Reshaping a minibinder against a DUF2845 domain-containing protein

The target, a DUF2845 domain-containing protein or possibly one domain of it: MNRRVSALLLCLSLDALHAEASSTYRCNSRLVSLDATTAEVRSKCGEPASSSMAGYKEIIDEYGYRQEVPVEEWVYGPNHGMLHFLRFEGSRLRQIDSQRGN

The starting binder, 94 residues long: SEEARRRIEEVARRFRALAREARRVMRRVARVSEDPEAVRRARRYLEQMIASFRETLEKYASGGSSPEVILAILQRKLRYLREFLAEVRREFLQ

The predicted pose of the binder on its target:
Amino acid sequence: MNRRVSALLLCLSLDALHAEASSTYRCNSRLVSLDATTAEVRSKCGEPASSSMAGYKEIIDEYGYRQEVPVEEWVYGPNHGMLHFLRFEGSRLRQIDSQRGN
Amino acid sequence: SEEARRRIEEVARRFRALAREARRVMRRVARVSEDPEAVRRARRYLEQMIASFRETLEKYASGGSSPEVILAILQRKLRYLREFLAEVRREFLQ
């Protein structure tokens, strides 16, 4: 057995657990999920504590052409000591990270 | 904490230096690029990053958030500016 294959399988298990925990963000009684728009997130969760351009990313559009979209990061919290970083590519939520604020 | 405040000042110094470098690089890119819309867009992104960093520092100065929270946010903004500049060099100057 190749040890690299075994390590890959273990990483996939760990990633699945963390990815499942980071696929939604709760703001009070509302939920936003990956692929939510900036408009939906702002409507449900209000204005972020901080927002910034986080760069840009090249994507392939539906016609097969390369396109450049802005990457934005919004910060919510602290909530119970946690900061939440919502990363948008274009207007779509692609990643949610949480980090202790202290 | 005192350590977080010290780190905030260090991050701010590094960000300001990198922002000056990024503005110099954008001027060079503007002289050589054959795609003026891409250059305008990149310059707009840069100025938005700078303004966002300044806004976070102003919130810190007004006492609205703990130094540890502000530091975490500023460190991400510094990382993003560093990544942005590397991508600009790769796209326009390689």

The site lies mostly on the target's strands. One runs from Ser50 to Tyr56, and others present nonpolar Val75, Leu83 and Phe85 among charged Glu68, Glu73, Arg87 and Asp97. The binder meets them with its second and third helices. All structures and binding outcomes here come from computation, not measurement. Each step mutates the best design so far, and only improvements are carried forward.

How does predicted binding shift, if at all, with Glu68Asp and Ala72Gly? It shifts sharply downward. Both sit in helix 3, where the binder's Glu68 grazes target Gly101 and Asn102, and its Ala72 grazes target Leu83 and Gln99. The variant cannot be placed reliably on the target. Glycine may loosen the helix, but the effects of the two mutations cannot be separated.

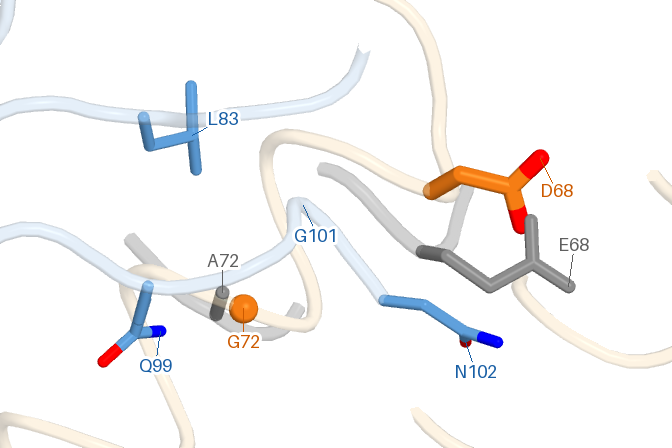
Glu68Asp and Ala72Gly, with old side chains in gray, new ones in orange, and target Leu83, Gln99, Gly101 and Asn102 in blue. These views use one predicted model apiece and draw its polar contacts as dashes; only those that persist from model to model count as bonds in the text.

Does Arg76Tyr leave binding unchanged? No, predicted binding goes down. This helix 3 arginine forms salt bridges with target Glu73 and Asp97 and rests on Phe85. Tyrosine touches all three and hydrogen-bonds to Asp97 in a different pose, but a neutral ring probably suits the two acids less well than a positive charge.

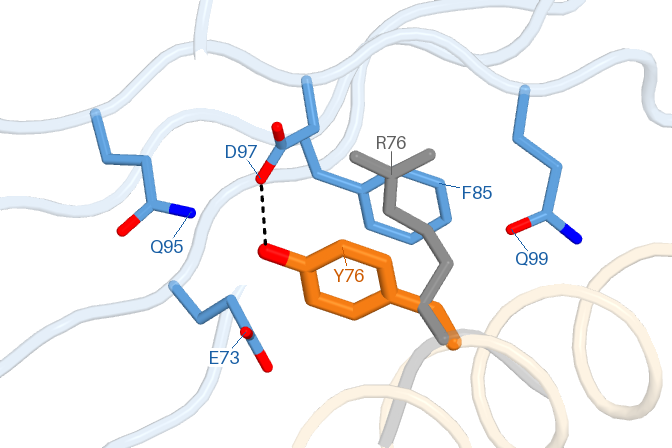
Arg76Tyr near target Glu73, Phe85 and Asp97, with the old binder laid onto the new pose.

Is the Ile70Val variant predicted to bind the target more strongly? Yes, it appears to, and the mutation is kept. Neither side chain at this helix 3 position makes lasting contact with the target, so the contacts do not explain the gain.

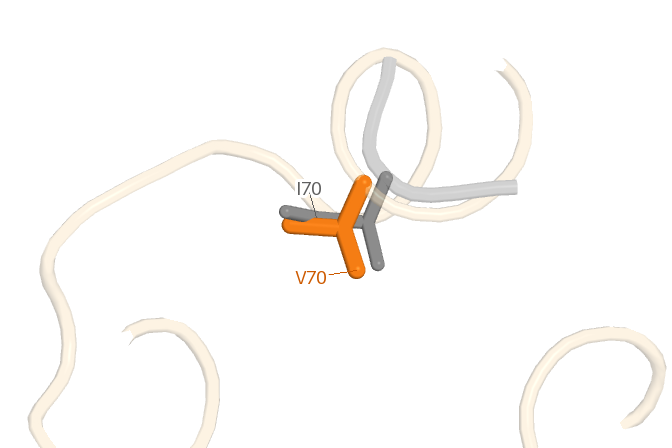
Ile70Val, with no target residue close enough to draw.

Which way, if any, does predicted binding move with Lys77Ile? It moves far downward. From helix 3, the lysine hydrogen-bonds to target Ser50, Ser52 and the backbone of Ser51. An isoleucine side chain can make none of these bonds, which may be why no dependable pose emerges.

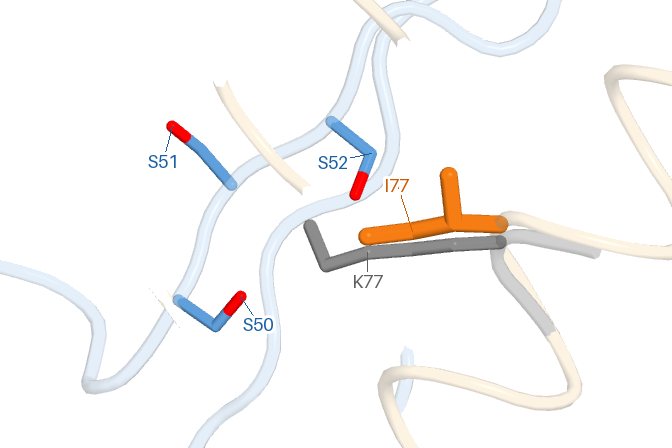
Lys77Ile near target Ser50, Ser51 and Ser52, with the variant laid onto the earlier pose.

Does Gln48Thr leave binding unchanged? No, modelled binding goes down. The glutamine in helix 2 only brushes target Met53, whereas threonine sits against Met53 and Gly55. The binder also takes a different pose, so closer contact at one spot need not mean a better fit overall.

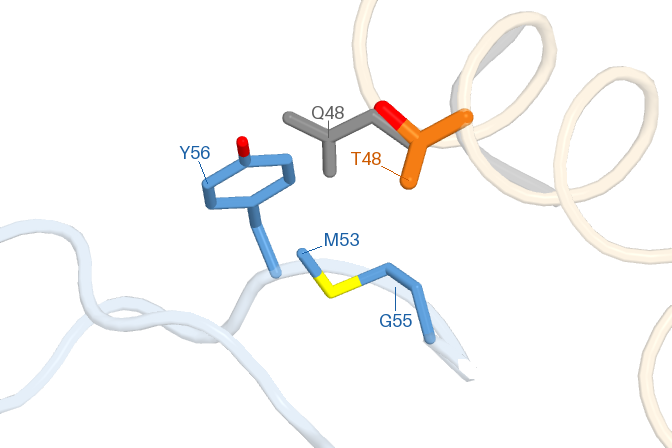
Gln48Thr near target Met53, Gly55 and Tyr56, with the old binder laid onto the new pose.

Is the Arg76Ser variant predicted to bind more strongly? No, it appears to bind more weakly. Serine hydrogen-bonds to target Glu73 and still touches Phe85, but the arginine's salt bridges are gone. The pose shifts, pairing binder Glu83 with target Arg87 while losing contacts to target Ser50, Ser51 and Met53. As with tyrosine, the missing charge is a likely cause.

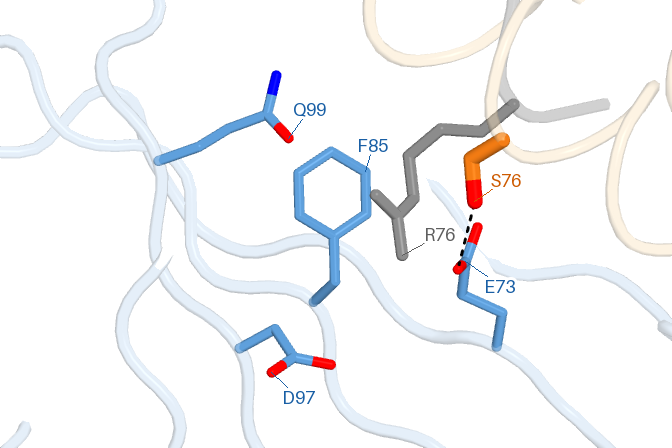
Arg76Ser near target Glu73, Phe85, Asp97 and Gln99.

How does predicted binding shift, if at all, with Thr56Gln? It hardly shifts. The helix 2 threonine just reaches target Ser50, and the longer glutamine hydrogen-bonds to it. The new bond brings no clear benefit, so threonine stays.

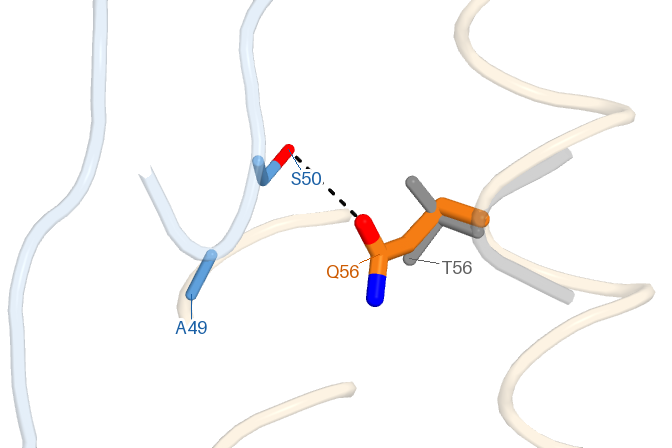
Thr56Gln near target Ala49 and Ser50.

Does Glu87Ile leave binding as it is? No, computed binding goes down. The helix 3 glutamate grazes target Tyr56, while isoleucine finds no consistent partner. The pose shifts: binder Tyr45 and Arg76 gain contacts with target Gly55 and Gln99, but binder Met49 leaves target Met53 and Ala54, and binder Val69 leaves target Leu83. The cost may therefore be indirect.

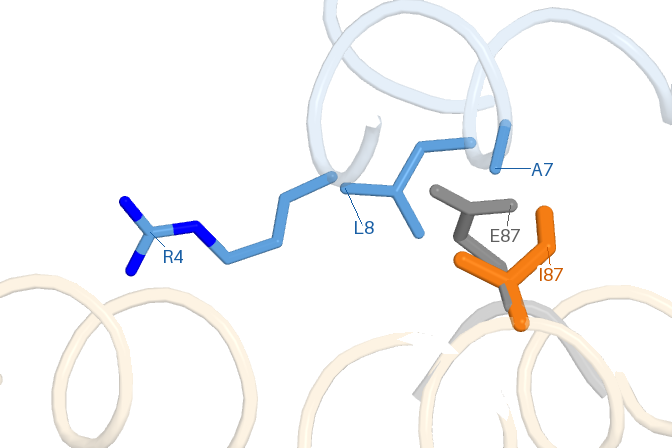
Glu87Ile with target Arg4, Ala7 and Leu8, the old binder laid onto the new pose.

Is the variant with Tyr45Asn and Ile73Val predicted to bind more strongly? Yes, it appears to, and both mutations are kept. In helix 2, the tyrosine lies against target Met53 and Tyr56, whereas asparagine hydrogen-bonds to the Tyr56 backbone. In helix 3, the isoleucine presses on target Ser50 and Val75, while the smaller valine only skims them and Phe85.

As the pose shifts, binder Arg41 and Arg44 gain salt bridges with target Glu58 and Glu68, respectively, though Arg41 also nears the target's like-charged Arg66. Binder Met49 leaves target Met53 and Ala54, and binder Ser52 loses its bond to the target's Ser51 backbone. The new polar contacts may outweigh these losses, but neither mutation can be credited alone.

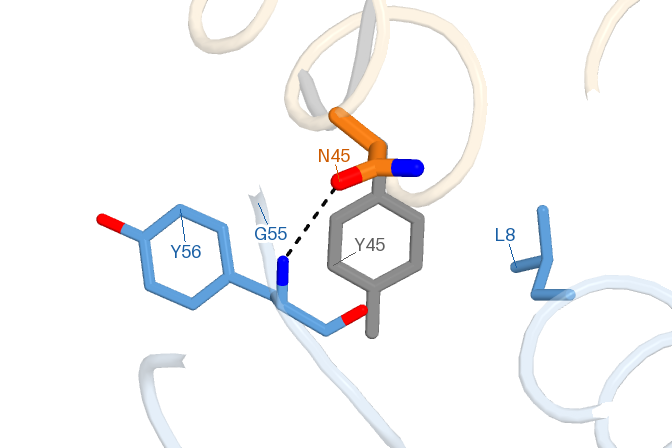
Tyr45Asn near target Leu8, Gly55 and Tyr56, with the old binder laid onto the new pose.

Which way, if any, does predicted binding move with Arg79Tyr and Tyr80His? It stays about level, and neither is kept. In helix 3, position 79 goes from no regular contact to a light touch on target Leu14. At position 80, tyrosine leans on and hydrogen-bonds to target Glu73, while histidine only brushes Glu73 and Arg87. Binder Gln48 also comes away from target Met53. The tyrosine's bond seems dispensable, unless the other mutation compensates.

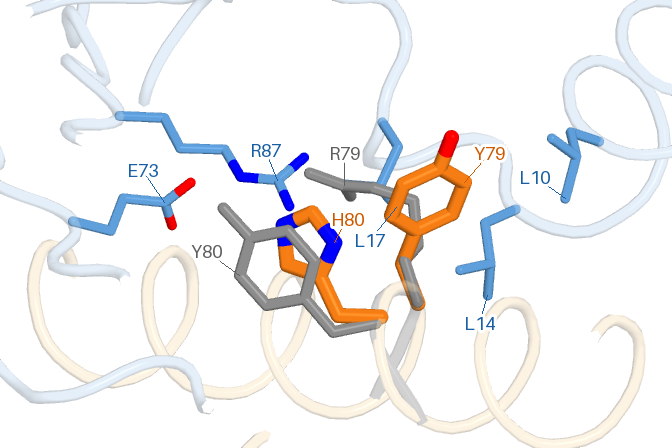
Arg79Tyr and Tyr80His near target Leu14, Glu73 and Arg87, with the old binder laid onto the new pose.

Does Asn45Leu leave binding unchanged? No, predicted binding goes down. Leucine is close to asparagine in size, but its side chain cannot hydrogen-bond to the target's Tyr56 backbone and makes no lasting contact. Binder Lys59 and Ser65 gain bonds to the target backbone, while binder Arg41 loses its bridge to target Glu58 and binder Tyr80 its packing against target Glu73. This suggests that the polar group at position 45 matters.

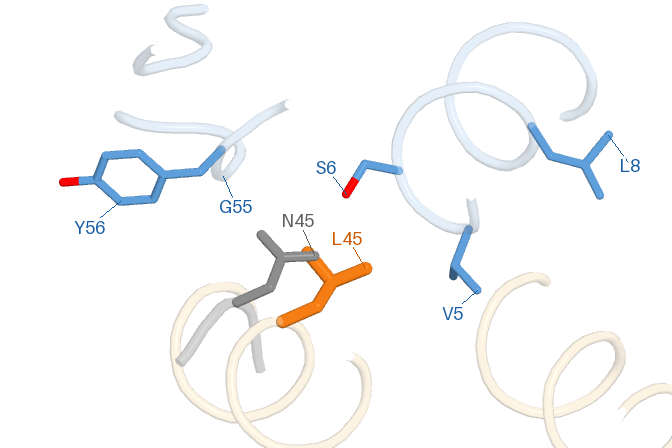
Asn45Leu near target Leu8, Gly55 and Tyr56.

Is the variant with Arg44His and Asn45Ser predicted to bind more strongly? No, it appears to bind far more weakly. Serine keeps the bond to the target's Tyr56 backbone. Next to it in helix 2, histidine still lies against Tyr56 but lacks the arginine's salt bridge to target Glu68. The pose shifts, and binder Gln48 leaves target Met53. The lost bridge is a plausible cause, though neither mutation is tested alone.

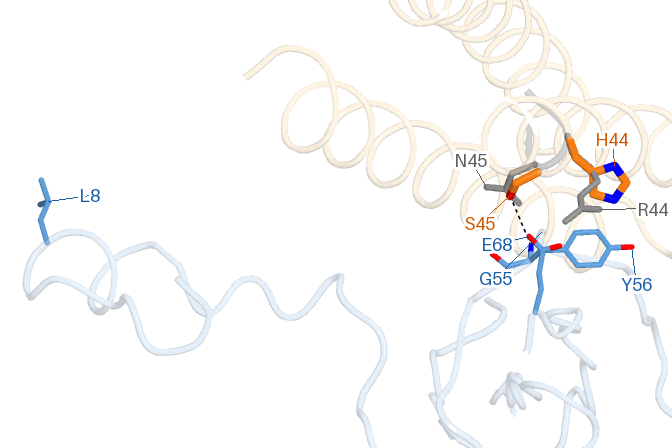
Arg44His and Asn45Ser near target Gly55, Tyr56 and Glu68.

How does predicted binding shift, if at all, with Ala42Phe? It doesn't shift appreciably. Neither the alanine nor the much larger ring engages the target consistently from this helix 2 position, and alanine stays.

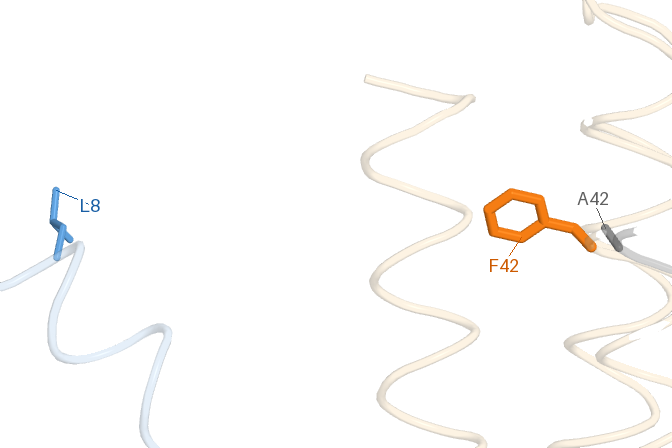
Ala42Phe near target Leu8.

Does Ala72Asp leave binding unchanged? No, modelled binding falls steeply. The alanine lightly touches target Leu83, Phe85 and Gln99, and with aspartate the binder has no reliable placement. A charge is probably costly beside this largely nonpolar patch. Aspartate, like the glycine tried earlier, also favors a helix less than alanine does.

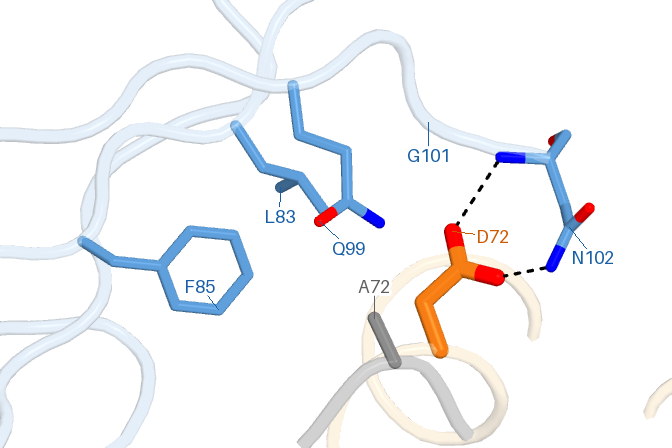
Ala72Asp near target Leu83, Phe85 and Gln99.

Is the Tyr80Asp variant predicted to bind more strongly? Yes, it appears to bind far more strongly, and it becomes the best design so far. The tyrosine's packing and hydrogen bond with target Glu73 give way to a salt bridge with target Arg87. The pose shifts, settling binder Ala72 onto target Phe85 and bringing binder Arg76 near Arg87. Aspartate may ease the repulsion between these arginines, using a negative charge that neither tyrosine nor histidine offers.

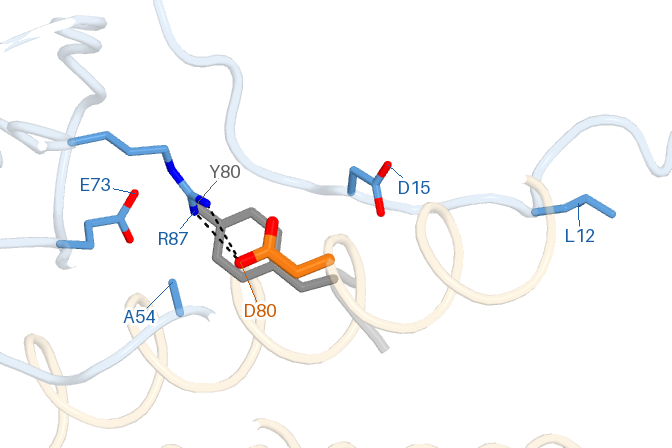
Tyr80Asp near target Ala54, Glu73 and Arg87.

Which way, if any, does predicted binding move with Ser65Val? It barely moves. This loop serine has no regular target partner, while valine grazes target Ala49 and Ser50, and binder Lys59 gains a bond to the target's Ser51 backbone. These additions seem to count for little, and serine stays.

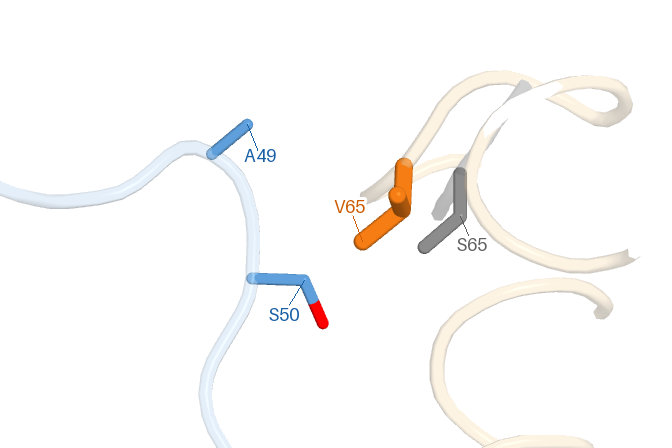
Ser65Val near target Ala49 and Ser50.

Does Glu68Leu in the binder leave binding unchanged? Yes, predicted binding is essentially unchanged, so glutamate stays. Both side chains skim target Leu83 and Asn102, and only the faint contact with Gly101 goes. This tolerance hints that Ala72Gly is the costlier half of the earlier pair, although leucine does not test what aspartate does here.

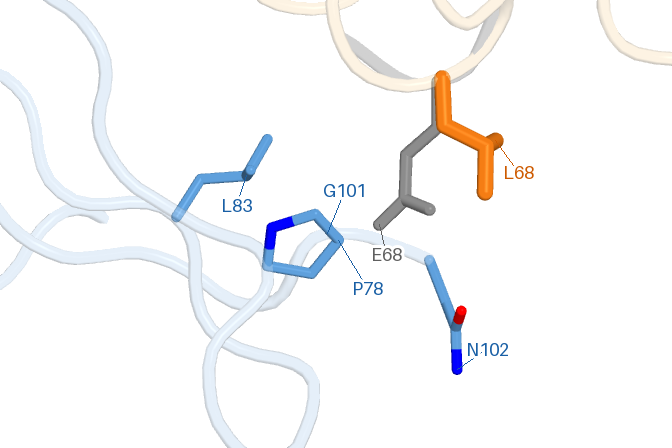
Glu68Leu near target Pro78, Leu83, Gly101 and Asn102.

Is the Ile50Phe variant predicted to bind more strongly? No, it appears comparable. This helix 2 position makes no sustained target contact with either side chain, and isoleucine stays.

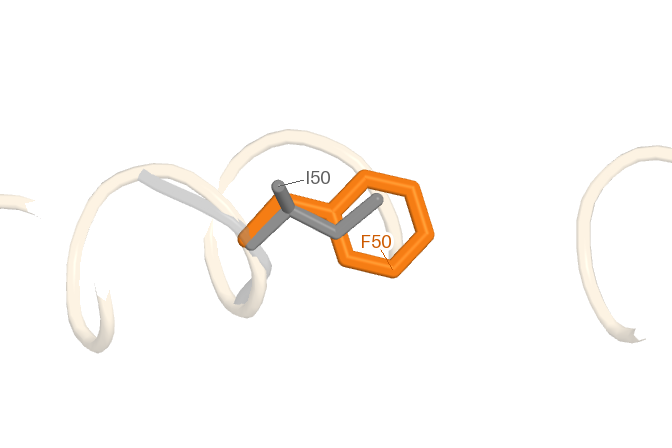
Ile50Phe, with no target residue close enough to draw.

The best design overall carries Tyr45Asn, Ile70Val, Ile73Val and Tyr80Asp. It is predicted to bind far better than the starting binder, and its interface is modelled with confidence.

Its sequence: SEEARRRIEEVARRFRALAREARRVMRRVARVSEDPEAVRRARRNLEQMIASFRETLEKYASGGSSPEVVLAVLQRKLRDLREFLAEVRREFLQ

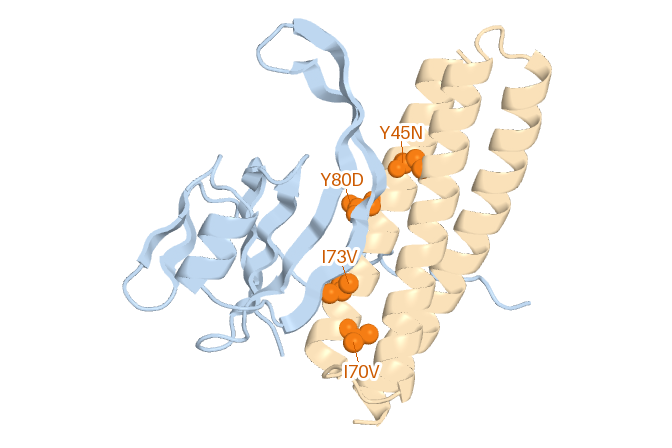
The whole final complex, with the target in pale blue, the binder in pale orange, and side chains that differ from the start as orange spheres.

Against this target, the predictions favor matched charges and hydrogen bonds to the strand backbone. On binder helix 3, they favor arginine at 76 for target Glu73 and Asp97, aspartate at 80 for target Arg87, and lysine at 77 for target Ser52 and the Met53 backbone. A small, helix-friendly alanine at 72 fits against target Phe85. Valine is favored at 70 for reasons the contacts do not show, while valine at 73 is supported only as part of a pair.

On binder helix 2, they favor asparagine at 45 for the target's Tyr56 backbone, glutamine at 48 for target Met53, Tyr56 and the Gly55 backbone, and probably arginine at 44 for target Glu68 and Tyr56. Binder Arg41 rests on target Glu68 and binder Ser52 bonds to the target's Met53 backbone, though neither is tested by mutation.

The predictions argue against removing the positive side chains at binder positions 76 and 77, or placing an acid at 72, leucine at 45, threonine at 48 or isoleucine at 87. Larger nonpolar side chains at 42, 50 and 65, which touch the target little or not at all, bring no expected gain.